A protein surface that mixes exposed hydrophobic side chains with charges of both signs is an awkward thing to bind. The partner has to cover the greasy patches while giving nearby polar groups something to replace the water they lose. That was the problem at this site on a phospholipase D from Chloroflexota, approached with a 75-residue minibinder. Everything said here about structure and binding came from computational prediction, with nothing measured.

Target sequence: MNKTSVVVTGLAWMGTGIGSIESALEHLFTSAEQEIALTVYALGTNPEQVTRWLEGALSRGLLVRMIINRSEEQPTVTINRLKELASRYPHFQLFSFEGPEKGELHAKVIVTDRKLALVGSSNLSWHGMIANHELALQVEGKAAAEVASALDKLFHSTFCVRIEP

Starting binder: MSEDDFLYKEFKGKKGKLIALAFNNNKEVDFFFRPKDAKKGKGLVFVKRVKAEKITEELVKEAAKEYIEEVEKLL

In silico complex, binder last:
Amino acid sequence: MNKTSVVVTGLAWMGTGIGSIESALEHLFTSAEQEIALTVYALGTNPEQVTRWLEGALSRGLLVRMIINRSEEQPTVTINRLKELASRYPHFQLFSFEGPEKGELHAKVIVTDRKLALVGSSNLSWHGMIANHELALQVEGKAAAEVASALDKLFHSTFCVRIEP
Amino acid sequence: MSEDDFLYKEFKGKKGKLIALAFNNNKEVDFFFRPKDAKKGKGLVFVKRVKAEKITEELVKEAAKEYIEEVEKLL
């Protein structure tokens, strides 16, 4: 059975009872039991929250696949922290999307255990989790499995280039 | 994606399972082993990364038998 719920960030939604994107992200990372797959358009310059979530999952033995839009265009401090993490955890599979000349990886998706996914506009940055107005859908069941299958094809493509630590 | 391509495969062993993940249009495959009795945070083992011009499902099936035997000797 598919279940869908809305989560948001932004002052216009404060006090409305709608769940927060940051809480949904934390839940996805902490509740995952086997695997996490995620796509990232933009990373922030403060890597602490993202690396804490990732290391929490990796230290529990989860397989993590992460693809970042054009890693050379991301904050160097954050990329270096991710590379250091990948050097310590071989099951952290880290990639850069190096697609066709005009195209970017603009998808902002996380799926855990092929069963729970968050799909939306939020970057993994301070602006995307706190400052901006963002809306995302959390989906369970068949829809999340379909998201996971789409990401499998993305990771398999020749546009998905491994980042070596 | 050709008819011999795969994205993900599991192969059952005596002490756990071997997981194969395909990348780079099946020119690269990562192998991991998950022991059946692993506790949280302690189980997943990187076995091997294979790179070749073409890695077919049949080659992975044959390699999996060898890789399971090798990793299970160390557990």

In the starting model, the binder's strands carried L21, F23 and F32 onto the target's L63, P90, H91, F95 and F155. A binder loop, N24 to N26, hydrogen-bonded to the target's H156, while the binder's E28 and D30 formed salt bridges with the target's R162. Each mutant below was made from the running best and compared with it, and all mutations were in the binder.

The first mutant, N26Q/L44T, was disfavored by the calculation. N26 had hydrogen-bonded to the target's H156 through both backbone and side chain, and L44, in another loop, had rested against the target's G61, L63 and H91. The mutant could not be placed reliably on the target. Glutamine moves the amide outward and threonine offers less hydrophobic surface, so either mutation could have been responsible.

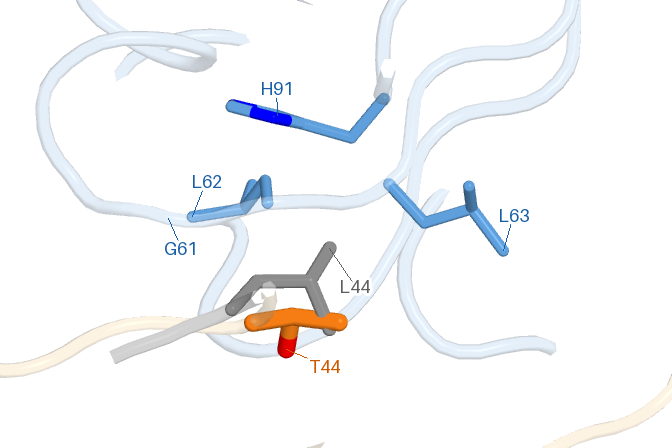
L44T near target G61, L63 and H91, with the mutant overlaid on the earlier pose, the old side chain in gray, the new one in orange and target residues in blue. These views use one predicted model apiece and draw its polar contacts as dashes; only those that persist from model to model count as bonds in the text.

L7K was inferior by the score. The leucine, in a loop near the binder's N-terminus, had lain against the target's helical residues D152 and H156, and with lysine the prediction found no dependable binding mode. A nearby aspartate might seem to invite a positive charge, but the spot probably suited a compact nonpolar side chain better, particularly with the target's K153 next door.

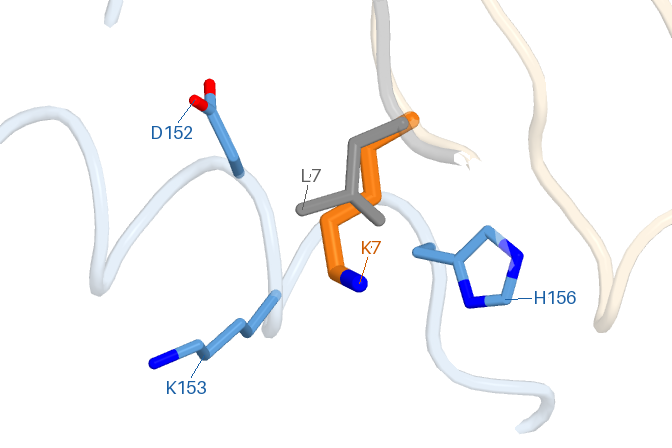
L7K with target D152, K153 and H156.

The calculation also disfavored R49V. In the binder's fourth strand, R49 had packed against the target's R162 despite their like charges. Valine removed that apparent repulsion, yet left the position of the binder uncertain. Arginines can lie against one another when acidic groups are close by, and a short, branched side chain presumably could not replace that contact.

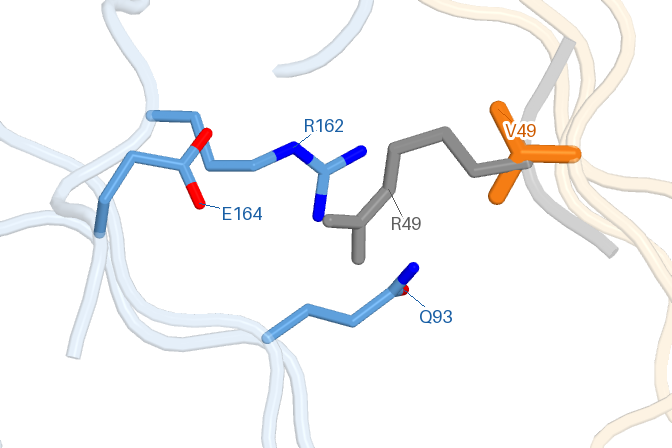
R49V beside target Q93, R162 and E164.

N25Y scored as inferior to the running best. N25 had made a backbone-to-backbone hydrogen bond with the target's H156 and touched both H156 and T158. No trustworthy complex emerged with tyrosine. In principle any residue but proline can offer the same backbone groups, so the ring may have crowded the site, or the loop may have needed a conformation that asparagine adopts more easily.

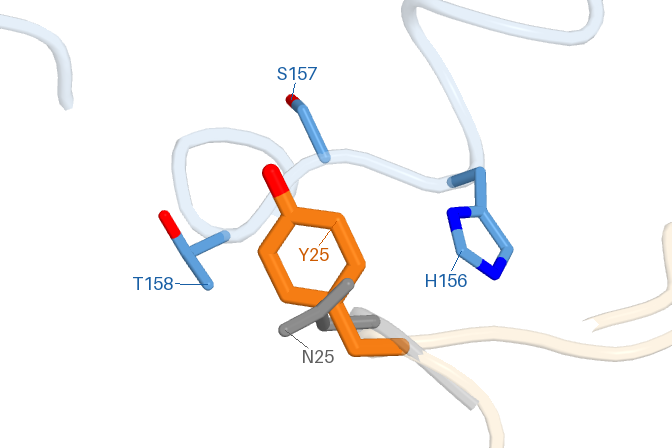
N25Y next to target H156, S157 and T158.

Next came D30Y/L44H, which the calculation disfavored. D30, in the third strand, had hydrogen-bonded to the target's Q93 as well as pairing with R162. The mutant replaced this small acid with a bulky ring and put a more polar residue where L44 had met the target's G61, L63 and H91. Its docking was too uncertain to read new contacts from, and the two mutations could not be separated.

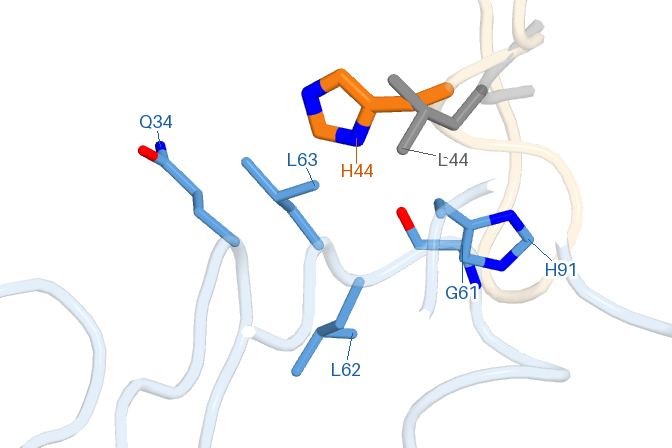
L44H by target G61, L63 and H91, with the mutant superimposed on the earlier pose.

D30N left the score essentially unchanged. The asparagine only grazed the target's Q93 and R162, giving up the aspartate's hydrogen bond and salt bridge. Those interactions were evidently dispensable here, perhaps because the binder's E28 could also serve R162. The previous mutant's result was therefore unlikely to reflect lost charge alone. D30 stayed in the running best.

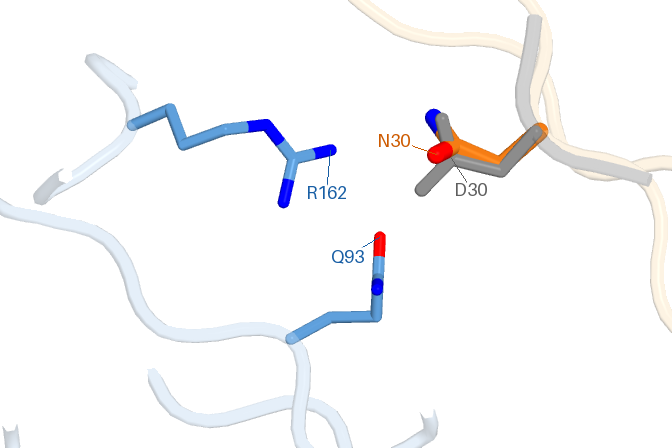
D30N facing target Q93 and R162.

With N26S, the mutant was inferior by the score. The asparagine's hydrogen bonds and packing with the target's H156 gave way to a complex that could not be modelled with confidence. This time position 26 had changed alone. Serine may have been too short to reach the same partner, and the earlier glutamine was consistent with a need for asparagine's particular geometry, though it had come with a second mutation.

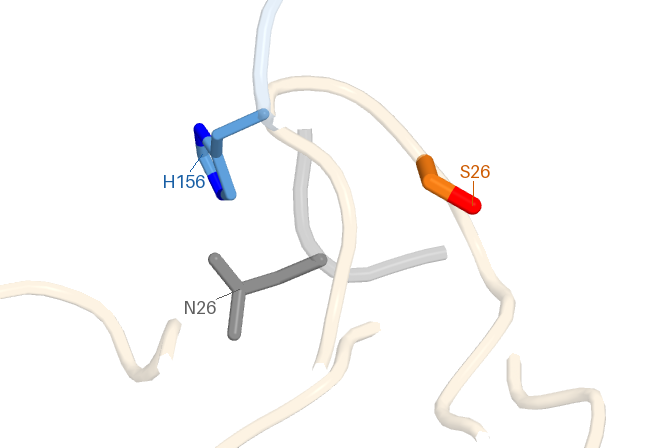
N26S at target H156, with the mutant laid over the earlier pose.

Y8R was favored by the calculation and became the running best. The tyrosine, in the first strand, had made no consistent contact with the target. Arginine formed a salt bridge with the target's E35, and the neighboring binder residue L7 gained contact with the target's K153. The new charge also lay close to the target's R65 and R114, but reaching the glutamate apparently outweighed any repulsion.

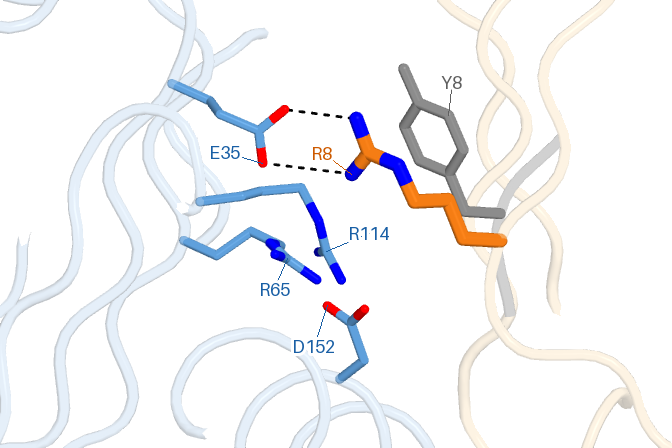
Y8R among target E35, R65, R114 and D152.

The calculation had no real preference between K17G/G41S and the running best. K17, in the second strand, had only brushed the target's Q34, and G41, in a loop, had been similarly marginal to the target's R60 and G61. Neither replacement kept a regular contact. There had seemingly been little to lose at this rim of the interface, and the mutations were not kept.

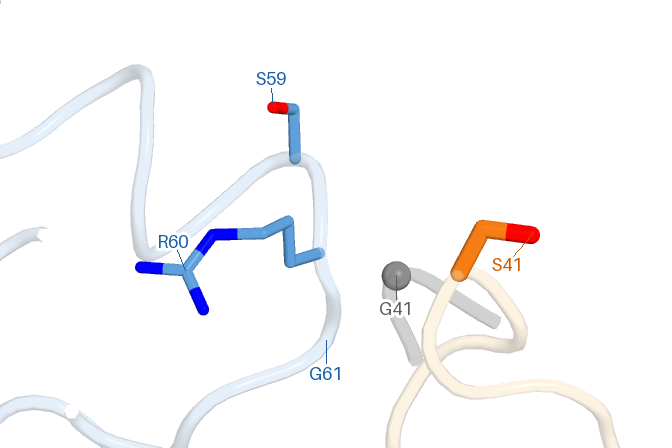
G41S near target S59, R60 and G61.

A22R/K40E came out inferior by the score. A22, in the second strand, had made only slight contact with the target's H156, as had the loop residue K40 with the target's R60. The mutant had no well-defined placement, and such faint starting contacts did not explain why. An arginine might have been hard to accommodate in place of alanine, or the charge reversal might have been unwelcome, but neither was tested alone.

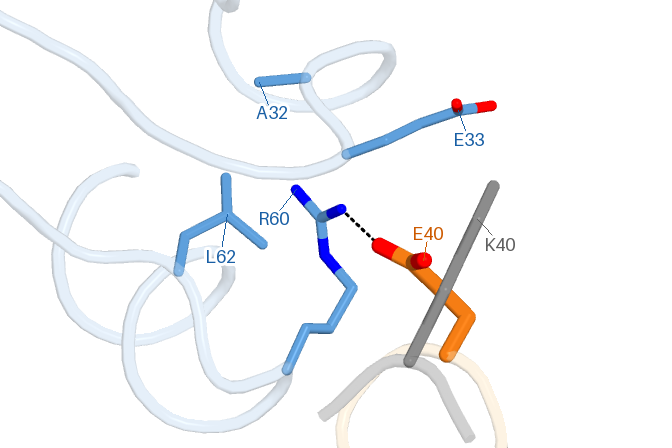
K40E with target E33, R60 and L62.

R8F was disfavored by the calculation. Phenylalanine lost the salt bridge to the target's E35 and, like the original tyrosine, found no lasting contact of its own. Added packing elsewhere, of the binder's F23 on the target's Q93 and the binder's F32 on the target's P90, did not compensate. An aromatic ring appeared to have little to offer this charged patch.

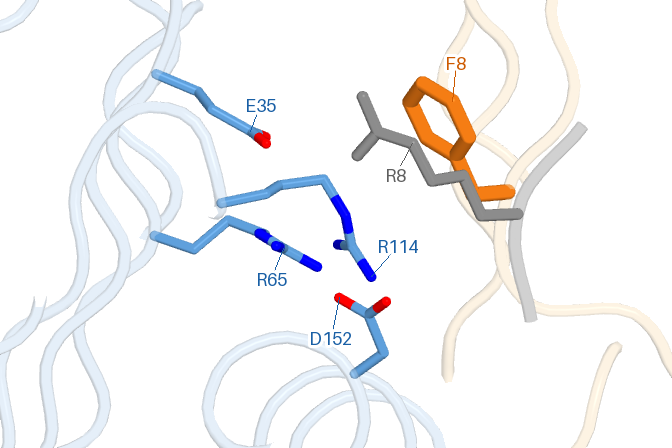
R8F alongside target E35, R65, R114 and D152.

K17N scored about level with the running best. The lysine's glancing contact with the target's Q34 disappeared, and asparagine established nothing in its place. Together with the earlier glycine, this suggested that position 17 contributed little in this background. The lysine was retained.

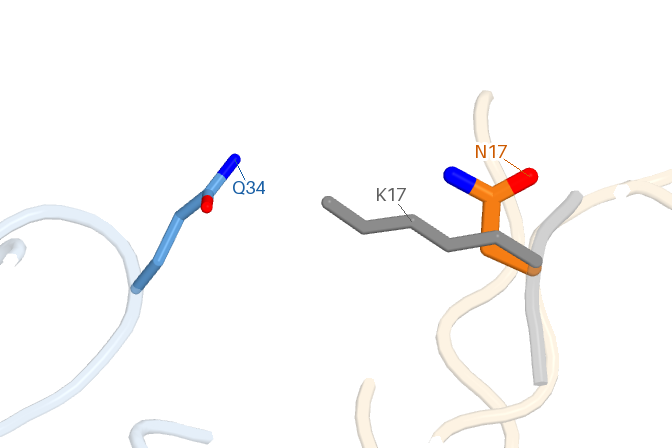
K17N beside target Q34.

The calculation strongly favored K9L/V47T, which joined Y8R in the running best. Neither original residue had engaged the target consistently. L9, in the first strand, still did not, whereas T47, in the fourth, now packed against the target's P90. Other contacts shifted as well: the binder's L21 moved from the target's L63 to R65, its F23 gained the target's R162, and its R34 exchanged contacts with the target's Q34 for a hydrogen bond to the backbone of E33.

Threonine is close to valine in shape but more polar, which may have suited a partly exposed edge, while leucine could have acted indirectly by steadying the binder's sheet. The one new contact at a mutated position hardly explained so large a gain, and neither mutation could be credited alone.

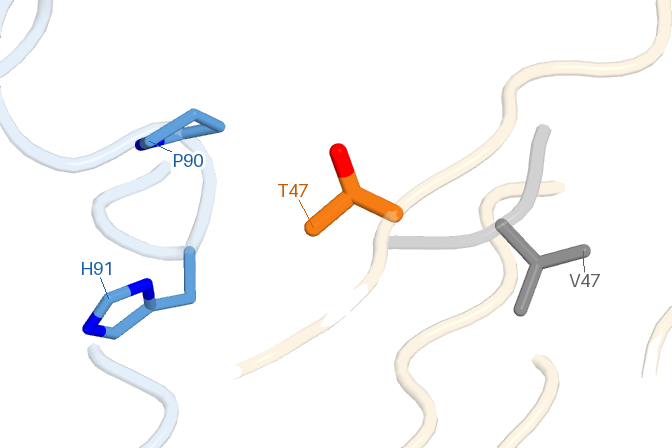
V47T with target P90 and H91.

R8L was far inferior by the score. In the running best, R8 had both paired with the target's E35 and packed against the target's R114. Leucine made only fleeting contact with R114 and D152, and the return of the binder's L21 to the target's L63 did not offset the loss. Tyrosine, phenylalanine and leucine had now all fared worse than arginine, pointing to a need for reach and positive charge.

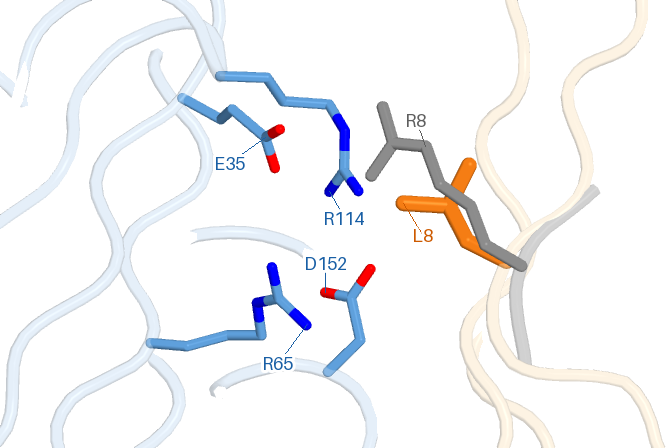
R8L amid target E35, R65, R114 and D152.

F23Y/E28G was disfavored by the calculation. F23, in the second strand, had packed against the target's F95, F155 and R162, but the tyrosine kept only F95. Glycine in the third strand removed E28's salt bridge to R162. The binder's R49 also lost its packing on R162, and its R34 lost a hydrogen bond to the backbone of the target's G61. New packing by the binder's L21 and D30 did not make up for this. Either mutation could have started the rearrangement.

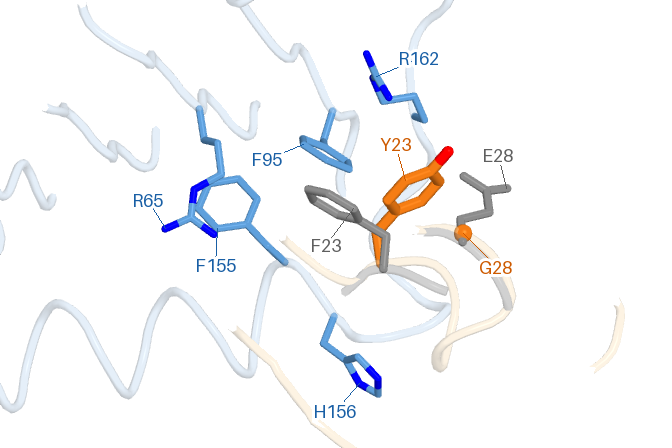
F23Y/E28G with target F95, F155, H156 and R162.

F23Y by itself was superior by the score and was carried forward. The ring stayed against the target's F95 and F155, and although it no longer packed on R162, the tyrosine now touched and hydrogen-bonded to the target's Q93. The binder's F32 gave up its own contact with Q93. The hydroxyl plausibly satisfied a polar group at the border of the aromatic patch. This also implicated E28G in the previous result, whether through the lost salt bridge or through glycine loosening the strand.

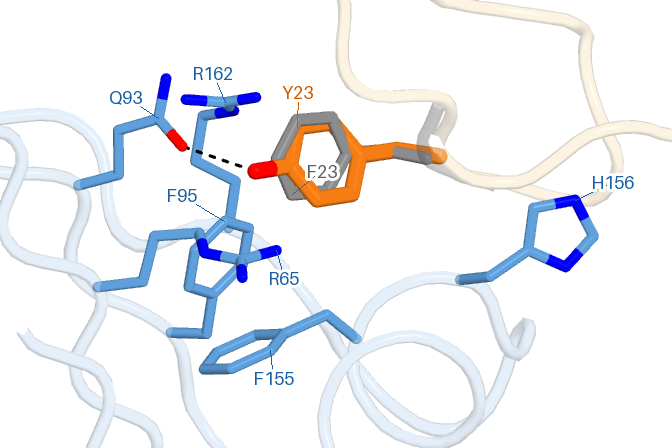
F23Y with target Q93, F95, F155 and R162.

That mutant, Y8R/K9L/F23Y/V47T relative to the start, was the best overall. It was far superior to the starting binder by the score, and its interface was predicted with confidence.

Final binder: MSEDDFLRLEFKGKKGKLIALAYNNNKEVDFFFRPKDAKKGKGLVFTKRVKAEKITEELVKEAAKEYIEEVEKLL

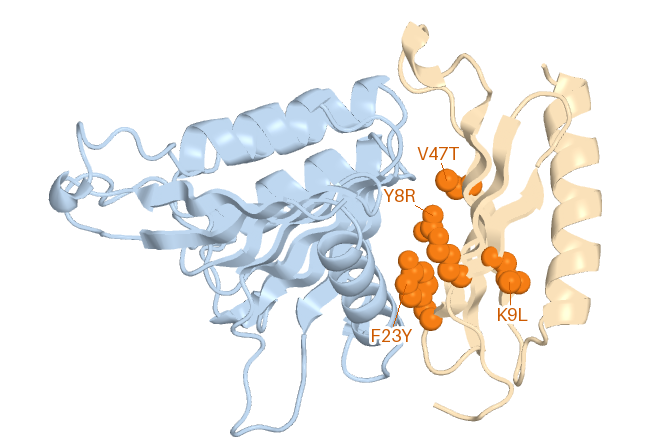
The whole final complex, with the target in pale blue, the binder in pale orange and side chains that differ from the start as orange spheres.

Taken together, the predictions favored a binder with a long cationic side chain at position 8 to reach the target's E35, and a tyrosine at 23 to cover the target's F95 and F155 while hydrogen-bonding to Q93. Around the target's H156, they favored keeping leucine at 7 and the asparagine loop, including N25 and N26. Near the target's R162, they favored E28 and R49, the latter also pairing with the target's E164 in the final model, while the charge on D30 was optional. The target's L63, P90 and H91 were covered by the binder's F32 and T47, with T47 supported only as a pair with L9.

Binder positions 17 and 41 tolerated the replacements tried. The predictions argued against an aromatic or aliphatic residue at 8, lysine at 7, a bulky ring at 25, shorter side chains at 26 or 49, and glycine at 28. Mutations at 22, 40 and 44 were disfavored only in combinations, so their individual requirements remained open.